A nanobody against ribosomal protein uL24: design review

The nanobody covered a cysteine-rich loop and the neighbouring strands of large ribosomal subunit protein uL24 from Herpetosiphon aurantiacus. This surface combines small side chains and accessible backbone with charged residues around its edge. Every structure here was predicted, and every binding outcome was inferred from those structures without any measurement.

Target sequence: MHVKKGDRVVVLSGREKGREGVIKLSLPKKERVVVENVNIVKKHVKPMGNRQGGILEVEAALHVSKVMLICPACGKPSRTGHRVNDEGKKVRVCKQCNADVA

Starting nanobody: QVQLQESGGGLVQPGGSLRLSCAASGSISESDYMGWYRQVPGKERELVATIRGERRLYFADSARGRFTISRGNAKNTVYLQMNNLKPEDTAVYYCWSLDPRNPFSETWGQGTQVTVSS

Predicted complex (target, then binder):
């Protein structure tokens, strides 16, 4: 996935288009991410024993194709490339400013 | 419209130091990105350092440990302290700013020449 936990992202499409947030959870096998305070849905919690049910608001996962990294170096939404650094590690590169992205 | 004016460039020997200043006129807020790019003729501009408010966000690997970015008390001034200068630091240095709410609001200064040669 082109984004990971801790990245700031912007939503590209759908009802949340233009919303920004930090990825709090990544689900690589499902190609989805949970973005803090983005894509809030209502979940009905069933009554259980003496406990009254209710409505819980949670961040639902978004497909990674719906988000774009906001580069921490230049502040622009950007696609990323890759390069291999001198230590042999593959790092992301911001295509707007060419800064490495951790 | 924000306008940016650089100063402090010049000729310096290897190992020397320079301090670049950038004064912004117009509306600039602490939430805006500010920073420095540099450009060698025939190459694309390279991001050198960025700051947002008083938080330093980025340094290029070539600048890390030698350059410091800071904001003046007036908050509309940004400094680049360049120490231990090398010939490869020779370039035109541009002040830059961006409103993160509108990436088309990016603003460039006219540039200041830094030349490092013996």
């Amino acid at each position: 996935m082109h984004v990971k936990k801790g990245d700031r992202v912007v939503v590209l499409s759908g009802r949340e288009k233009g919303r920004e947030g930090v990825i709090k959870l990544s689900l690589p096998k499902k190609e989805r991410v949970v973005v803090e305070n983005v894509n809030i849905v209502k979940k009905h919690v069933k009554p259980m024993g003496n406990r009254q049910g209710g409505i819980l608001e949670v961040e639902a996962a978004l497909h990674v194709s719906k988000v774009m990294l906001i580069c921490p170096a230049c502040g622009k939404p950007s696609r990323t490339g890759h390069r291999v650094n001198d230590e042999g590690k593959k790092v992301r590169v911001c295509k707007q400013c060419n800064a490495d992205v951790a | 419209q924000v306008q940016l004016q650089e100063s402090g460039g010049g000729l310096v020997q290897p190992g020397g130091s320079l301090r670049l200043s950038c004064a912004a006129s117009g509306s600039i807020s602490e939430s805006d990105y500010m920073g420095w790019y540099r450009q060698v003729p025939g190459k694309e501009r390279e991001l050198v350092a960025t700051i947002r408010g008083e938080r330093r966000l980025y340094f290029a690997d070539s600048a890390r440990g030698r350059f410091t970015i800071s904001r003046g008390n007036a908050k509309n001034t940004v400094y680049l302290q360049m120490n231990n200068l090398k010939p490869e630091d020779t370039a035109v240095y541009y002040c830059w700013s961006l409103d993160p709410r509108n990436p088309f609001s990016e603003t460039w200064g006219q540039g200041t020449q830094v030349t490092v040669s013996s």

Residues are numbered sequentially along each chain, without an antibody numbering scheme. In the starting model, binder Y33 in CDR1, T50 and Y58 in CDR2, and W96 and L98 in CDR3 gathered around the target loop from A73 to K76, while binder E106 paired with target K76. From the binder's framework, L47 lay against target A73 and C97, and D61 sat near the similarly charged target D100. Each variant was made from and compared with the working design, meaning the best one up to that point.

1. Y33R replaced the CDR1 tyrosine that rested on target C74 and G75. The change was predicted to weaken binding and was not kept. The variant could not be placed reliably on the target. A flat ring probably suits this uncharged stretch of loop better than a flexible, charged side chain does.

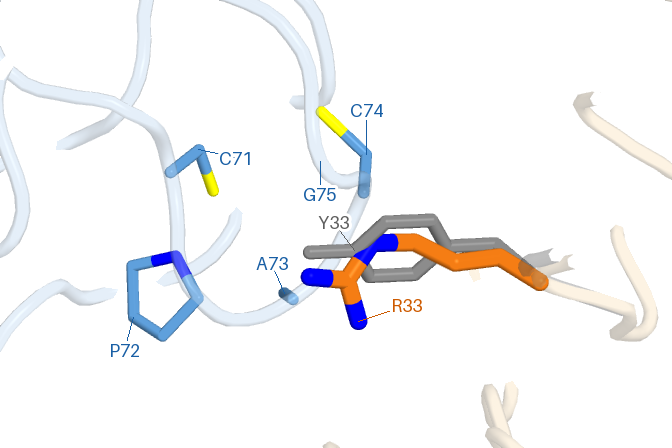
Y33R laid onto the earlier design's pose, with the old side chain in gray, the new one in orange and target C71 to G75 in blue. In every panel, a dashed line is a polar contact in that particular model; only those that persist from model to model count as bonds in the text.

2. Y33L and T50E were made together. Binder Y33 lay on target C74 and G75, while T50 touched target A73 and hydrogen-bonded to its backbone. The pair underperformed in silico and was dropped. No dependable complex emerged. Glutamate cannot donate a hydrogen bond as threonine can, and leucine lacks the tyrosine ring, but this variant did not separate those possible costs.

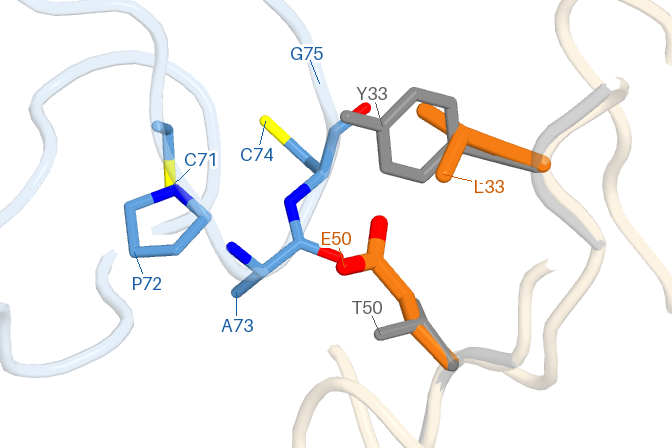
Y33L and T50E laid onto the earlier design's pose, beside target C71 to G75.

3. L98N put a polar amide in place of the CDR3 leucine lying against target G75 and K76. By the model, this variant was less likely to bind, so leucine stayed. Its position on the target was uncertain. Asparagine may be a poor substitute for a nonpolar surface next to a glycine and the hydrocarbon stem of a lysine.

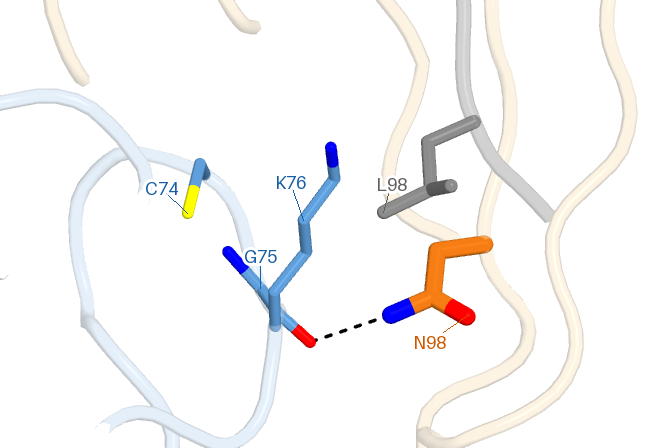
L98N with target C74, G75 and K76.

4. L57V shortened a CDR2 residue that only grazed target P72. The change was predicted to be damaging and was set aside. The model gave no trustworthy arrangement of the two proteins, and so marginal an original contact does not explain the result.

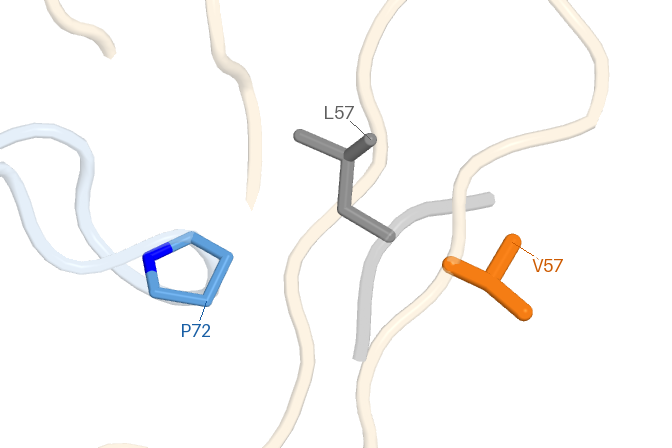
L57V beside target P72.

5. L98S exchanged the leucine covering target G75 and K76 for a small, polar residue. It underperformed in silico, leaving the working design unchanged. No binding geometry could be assigned with confidence. As with asparagine, the loss of nonpolar packing was a plausible cause.

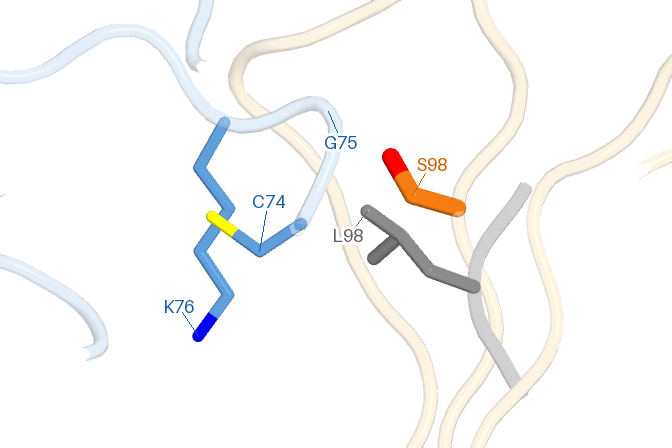
L98S with target C74, G75 and K76.

6. P100S replaced a CDR3 proline that just brushed target E20. The change was predicted to be tolerated, with no clear gain, and proline was retained. Serine made no lasting contact with the target, which suggested that neither the proline's light touch nor its rigid ring had contributed much.

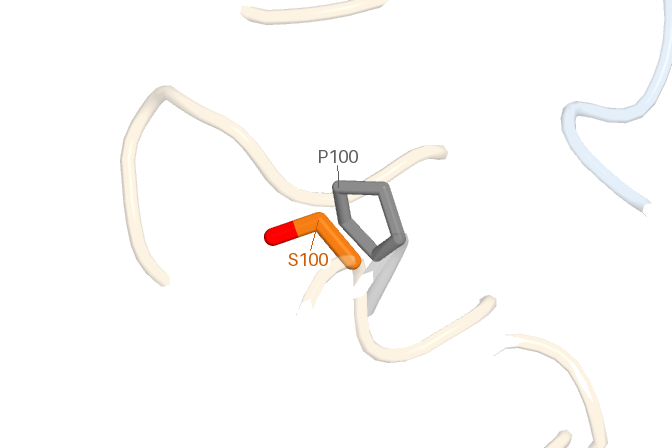
P100S, with no target residue near enough to be drawn.

7. Y33L, now on its own, swapped the aromatic ring over target C74 and G75 for a branched aliphatic side chain. Binding was predicted to weaken, and tyrosine stayed. The variant found no reliable placement. Since both leucine and arginine fell short, the site probably favored the shape or hydroxyl of tyrosine over mere hydrophobicity or length.

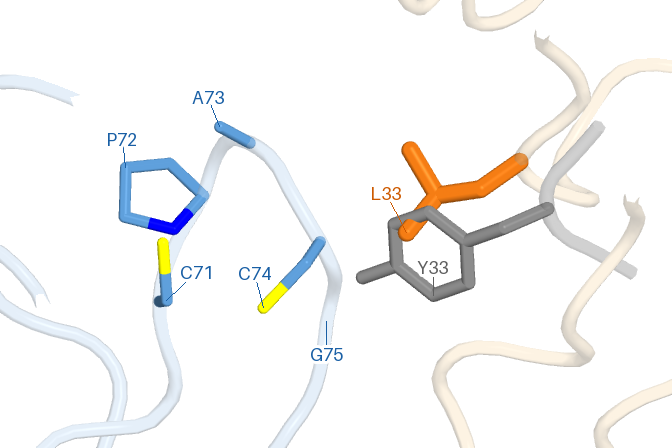
Y33L against target C71 to G75.

8. P100K introduced a long, positively charged side chain where the binder's proline had scarcely reached target E20. It was predicted to strengthen binding and entered the working design. The lysine formed a salt bridge with target E20. Serine had made no difference here, so the gain probably came from lysine's reach and charge more than from removing proline.

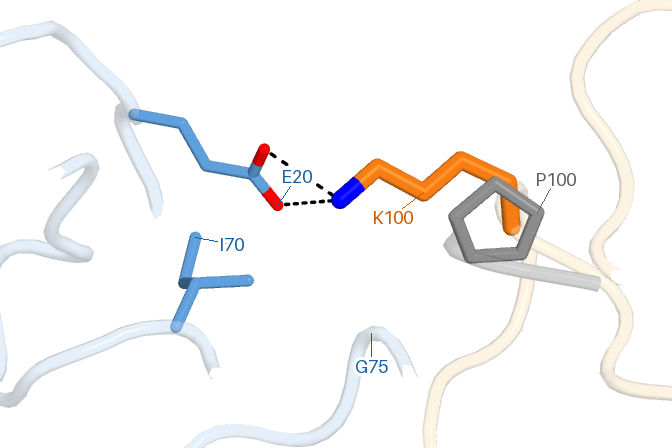
P100K with target E20, I70 and G75.

9. Y58L replaced the CDR2 tyrosine that spanned target A73 and A99. The variant was much less likely to bind, by the model, and was discarded. Its contacts could not be read because its placement was unreliable. A broad ring can plausibly cover both the loop alanine and the strand alanine, whereas leucine may be too short to bridge them.

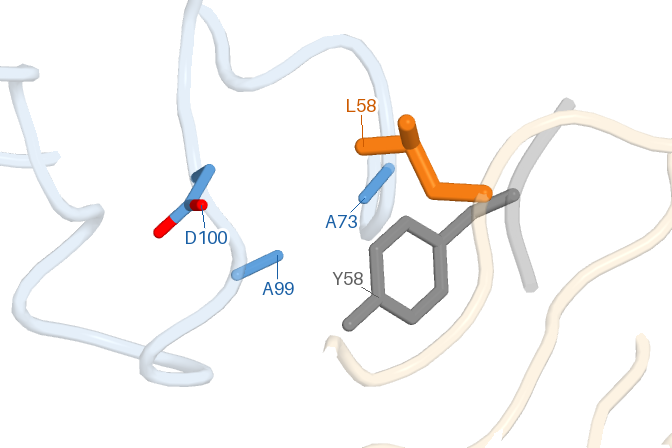
Y58L with target A73, A99 and D100.

10. L57T and P103F altered CDR2 and CDR3 together. Binder L57 skimmed target P72, and P103 had no consistent partner. The pair outperformed the working design in silico, and both changes were carried forward. Neither new residue held a steady target contact. Elsewhere, binder Y33 gained packing on target A73 and a hydrogen bond to the backbone of target P72, and binder E106 settled against target K76. Binder L47 left target A73, and binder D61 was no longer close to target D100. A small shift in seating may have helped, but neither change could be credited alone.

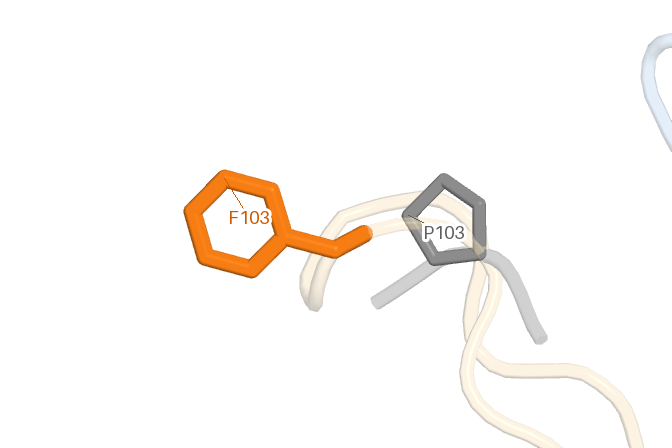
P103F, with no target residue close enough to be shown.

11. F104Y added a hydroxyl to a CDR3 phenylalanine that rested on target P77. The change was predicted to be advantageous and was adopted. Tyrosine preserved the proline contact and hydrogen-bonded to target E20. The likely benefit was that one side chain now served both a nonpolar patch and the carboxylate beside it.

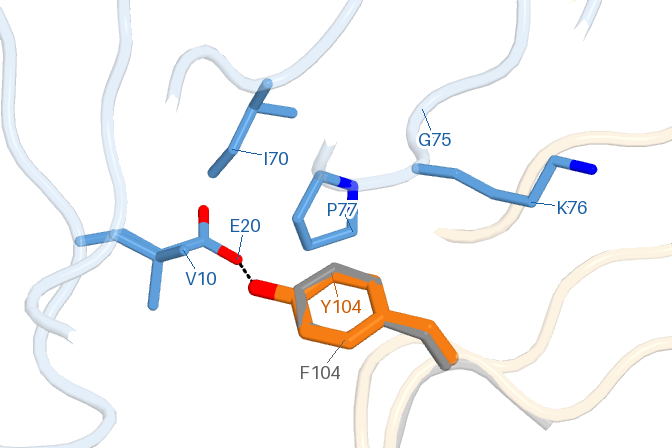
F104Y among target residues including E20, K76 and P77.

12. L98F enlarged the binder residue seated on target G75 and K76. It was predicted to weaken binding greatly, and leucine was kept. Phenylalanine still touched the same residues, but binder Y33 lost its hydrogen bond to the backbone of target P72. Binder Y58 gained one to the backbone of target D100, and binder D61 came near the like charge of target D86. The bulkier ring may have nudged the nanobody into a poorer fit, although these shifts do not fully account for so large a loss.

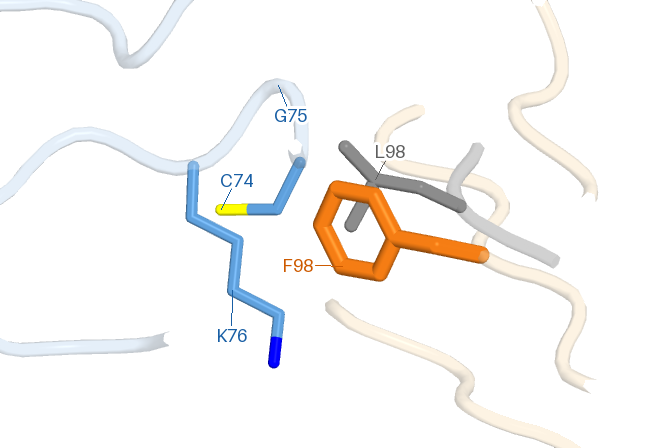
L98F with target C74, G75 and K76.

13. K100S removed the binder lysine that paired with target E20. The variant performed about as well as the working design in silico, and lysine remained. Serine only brushed target E20, so the salt bridge was lost at little apparent cost. One possibility is that binder Y104, which now also engaged that glutamate, had made the lysine less important.

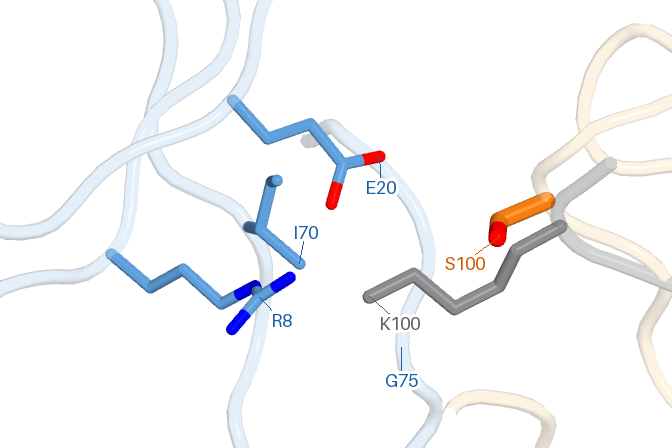
K100S with target R8, E20, I70 and G75.

14. Y104I replaced the tyrosine that lay on target P77 and hydrogen-bonded to target E20. The change was predicted to be damaging and was not retained. Isoleucine held no stable contact with the target. Binder K100 gained a hydrogen bond to the backbone of target G75, while binder Y33 lost its bond to target P72. Isoleucine probably lacked the reach and flat face needed here, and it had no hydroxyl to offer the glutamate.

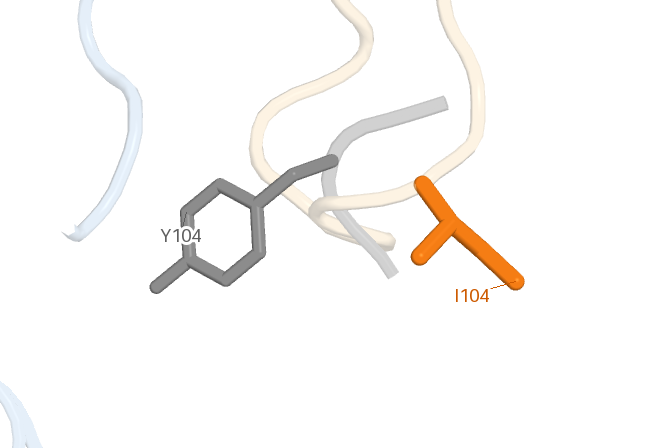
Y104I with the old binder laid onto the new pose and no target residue near enough to be drawn.

15. K100L put a hydrophobic residue in place of the lysine salt-bridged to target E20. By the model, the variant was less likely to bind, and the working design stood. Leucine made only glancing contact with target G75. Losing the charge was unlikely to be the whole reason, since serine had been tolerated. A branched, nonpolar group may be less welcome near the glutamate than a small polar one.

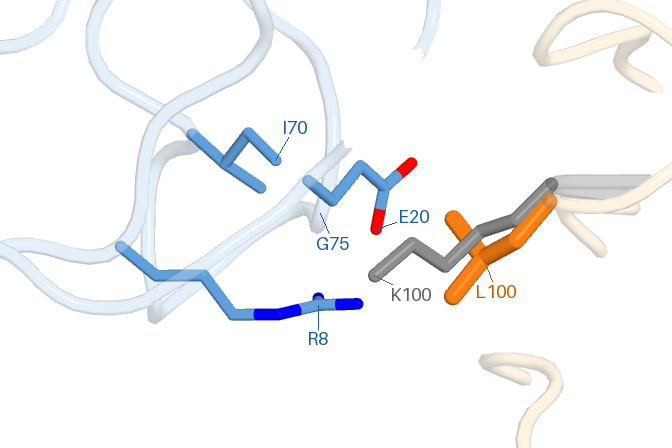
K100L with target R8, E20, I70 and G75.

16. T50G and Y104F were combined. Binder T50 sat against target A73 and hydrogen-bonded to its backbone, while Y104 engaged target E20 and P77. This variant underperformed by a wide margin in silico, and neither change was kept. No credible complex was obtained. Y104F reversed an earlier gain, and glycine removed the side chain at position 50 and may have loosened the backbone, but their shares of the loss were unresolved.

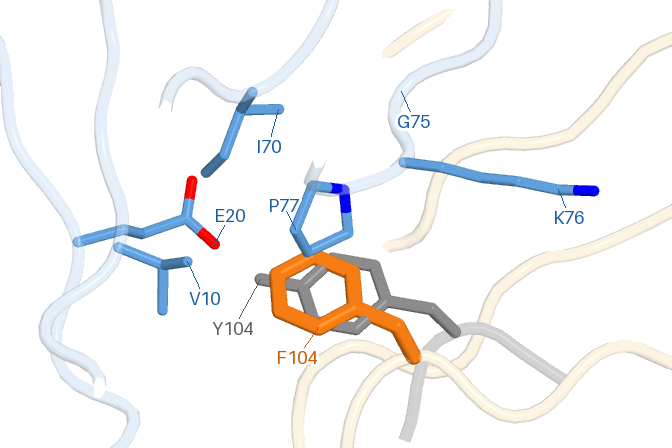
Y104F among target residues including E20, K76 and P77.

17. Y104A cut the tyrosine contacting target E20 and P77 back to a methyl group. Binding was predicted to weaken, so tyrosine stayed. Alanine had no persistent target contact, and binder K100 again gained a hydrogen bond to the backbone of target G75. As with isoleucine, that bond apparently could not make up for the missing ring and hydroxyl.

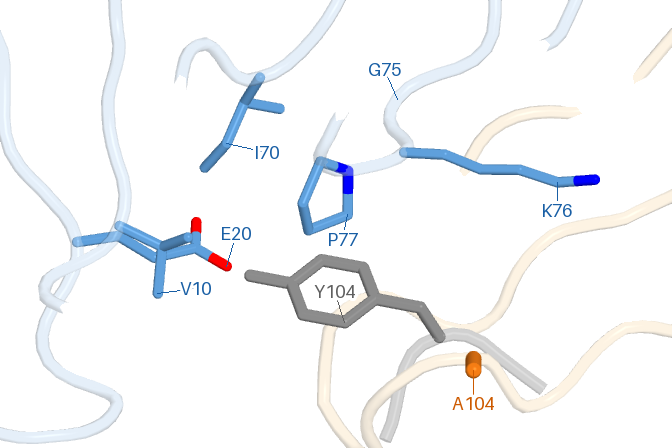
Y104A among target residues including E20, G75 and P77.

18. E106D shortened the CDR3 glutamate that both lay against target K76 and formed a salt bridge with it. The change was predicted to be advantageous and joined the working design. Aspartate kept the salt bridge but not the packing, and binder Y104 now leaned on target K76. Binder Y58 gained a hydrogen bond to the backbone of target D100, while binder Y33 lost its bond to target P72. The shorter acid may have held the lysine while leaving room for the tyrosine ring to cover it.

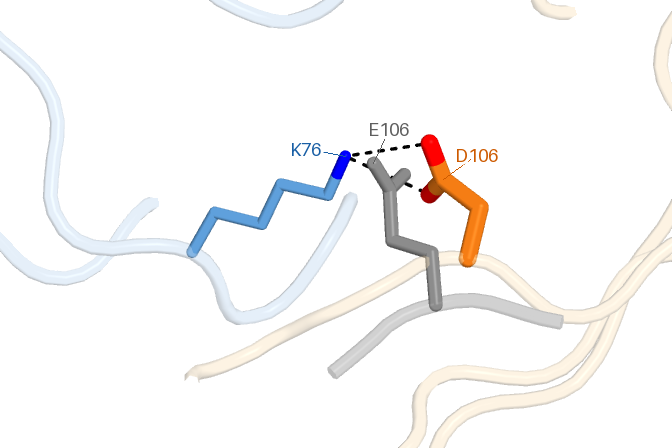
E106D beside target K76.

The best design overall was variant 18, carrying L57T, P100K, P103F, F104Y and E106D. It far outperformed the starting nanobody in silico, although its interface was predicted with only moderate confidence.

Final nanobody: QVQLQESGGGLVQPGGSLRLSCAASGSISESDYMGWYRQVPGKERELVATIRGERRTYFADSARGRFTISRGNAKNTVYLQMNNLKPEDTAVYYCWSLDKRNFYSDTWGQGTQVTVSS

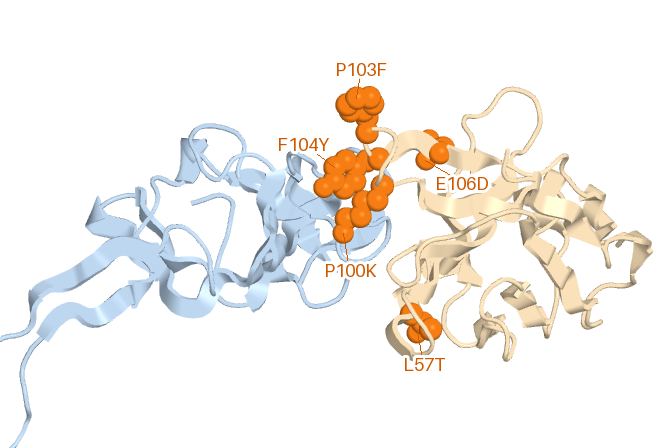
The whole final complex, with the target in pale blue, the binder in pale orange and the side chains that differ from the start as orange spheres.

The predictions favored a binder that covers the target loop from A73 to P77 with well-fitted side chains. Tyrosine was preferred at binder position 33, over target A73 to G75, and at position 58, across target A73 and A99. Leucine was a poor replacement at both, especially 58, as was arginine at 33. Binder position 98 favored leucine against target G75 and K76, with small polar residues doing worse and phenylalanine much worse. Binder T50 held the backbone of target A73 but was never changed alone. Binder W96 on target C74 and binder L47 on target C97 were never varied.

Along the charged edge, the predictions favored tyrosine at binder position 104, where its ring met target K76 and P77 and its hydroxyl reached target E20. Phenylalanine, isoleucine and alanine all did less well. Aspartate was preferred to glutamate at binder position 106, opposite target K76. At binder position 100, lysine complemented target E20, serine did about as well in the later design, and leucine was the residue to avoid. Binder T57 and F103 were supported only as a pair, and valine at 57 was disfavored.

In the final model, binder D61 formed a salt bridge with target R83 but also lay near target D100, and binder R52 lay near target R8. Whether relieving those like-charge pairings would improve predicted binding remained untested.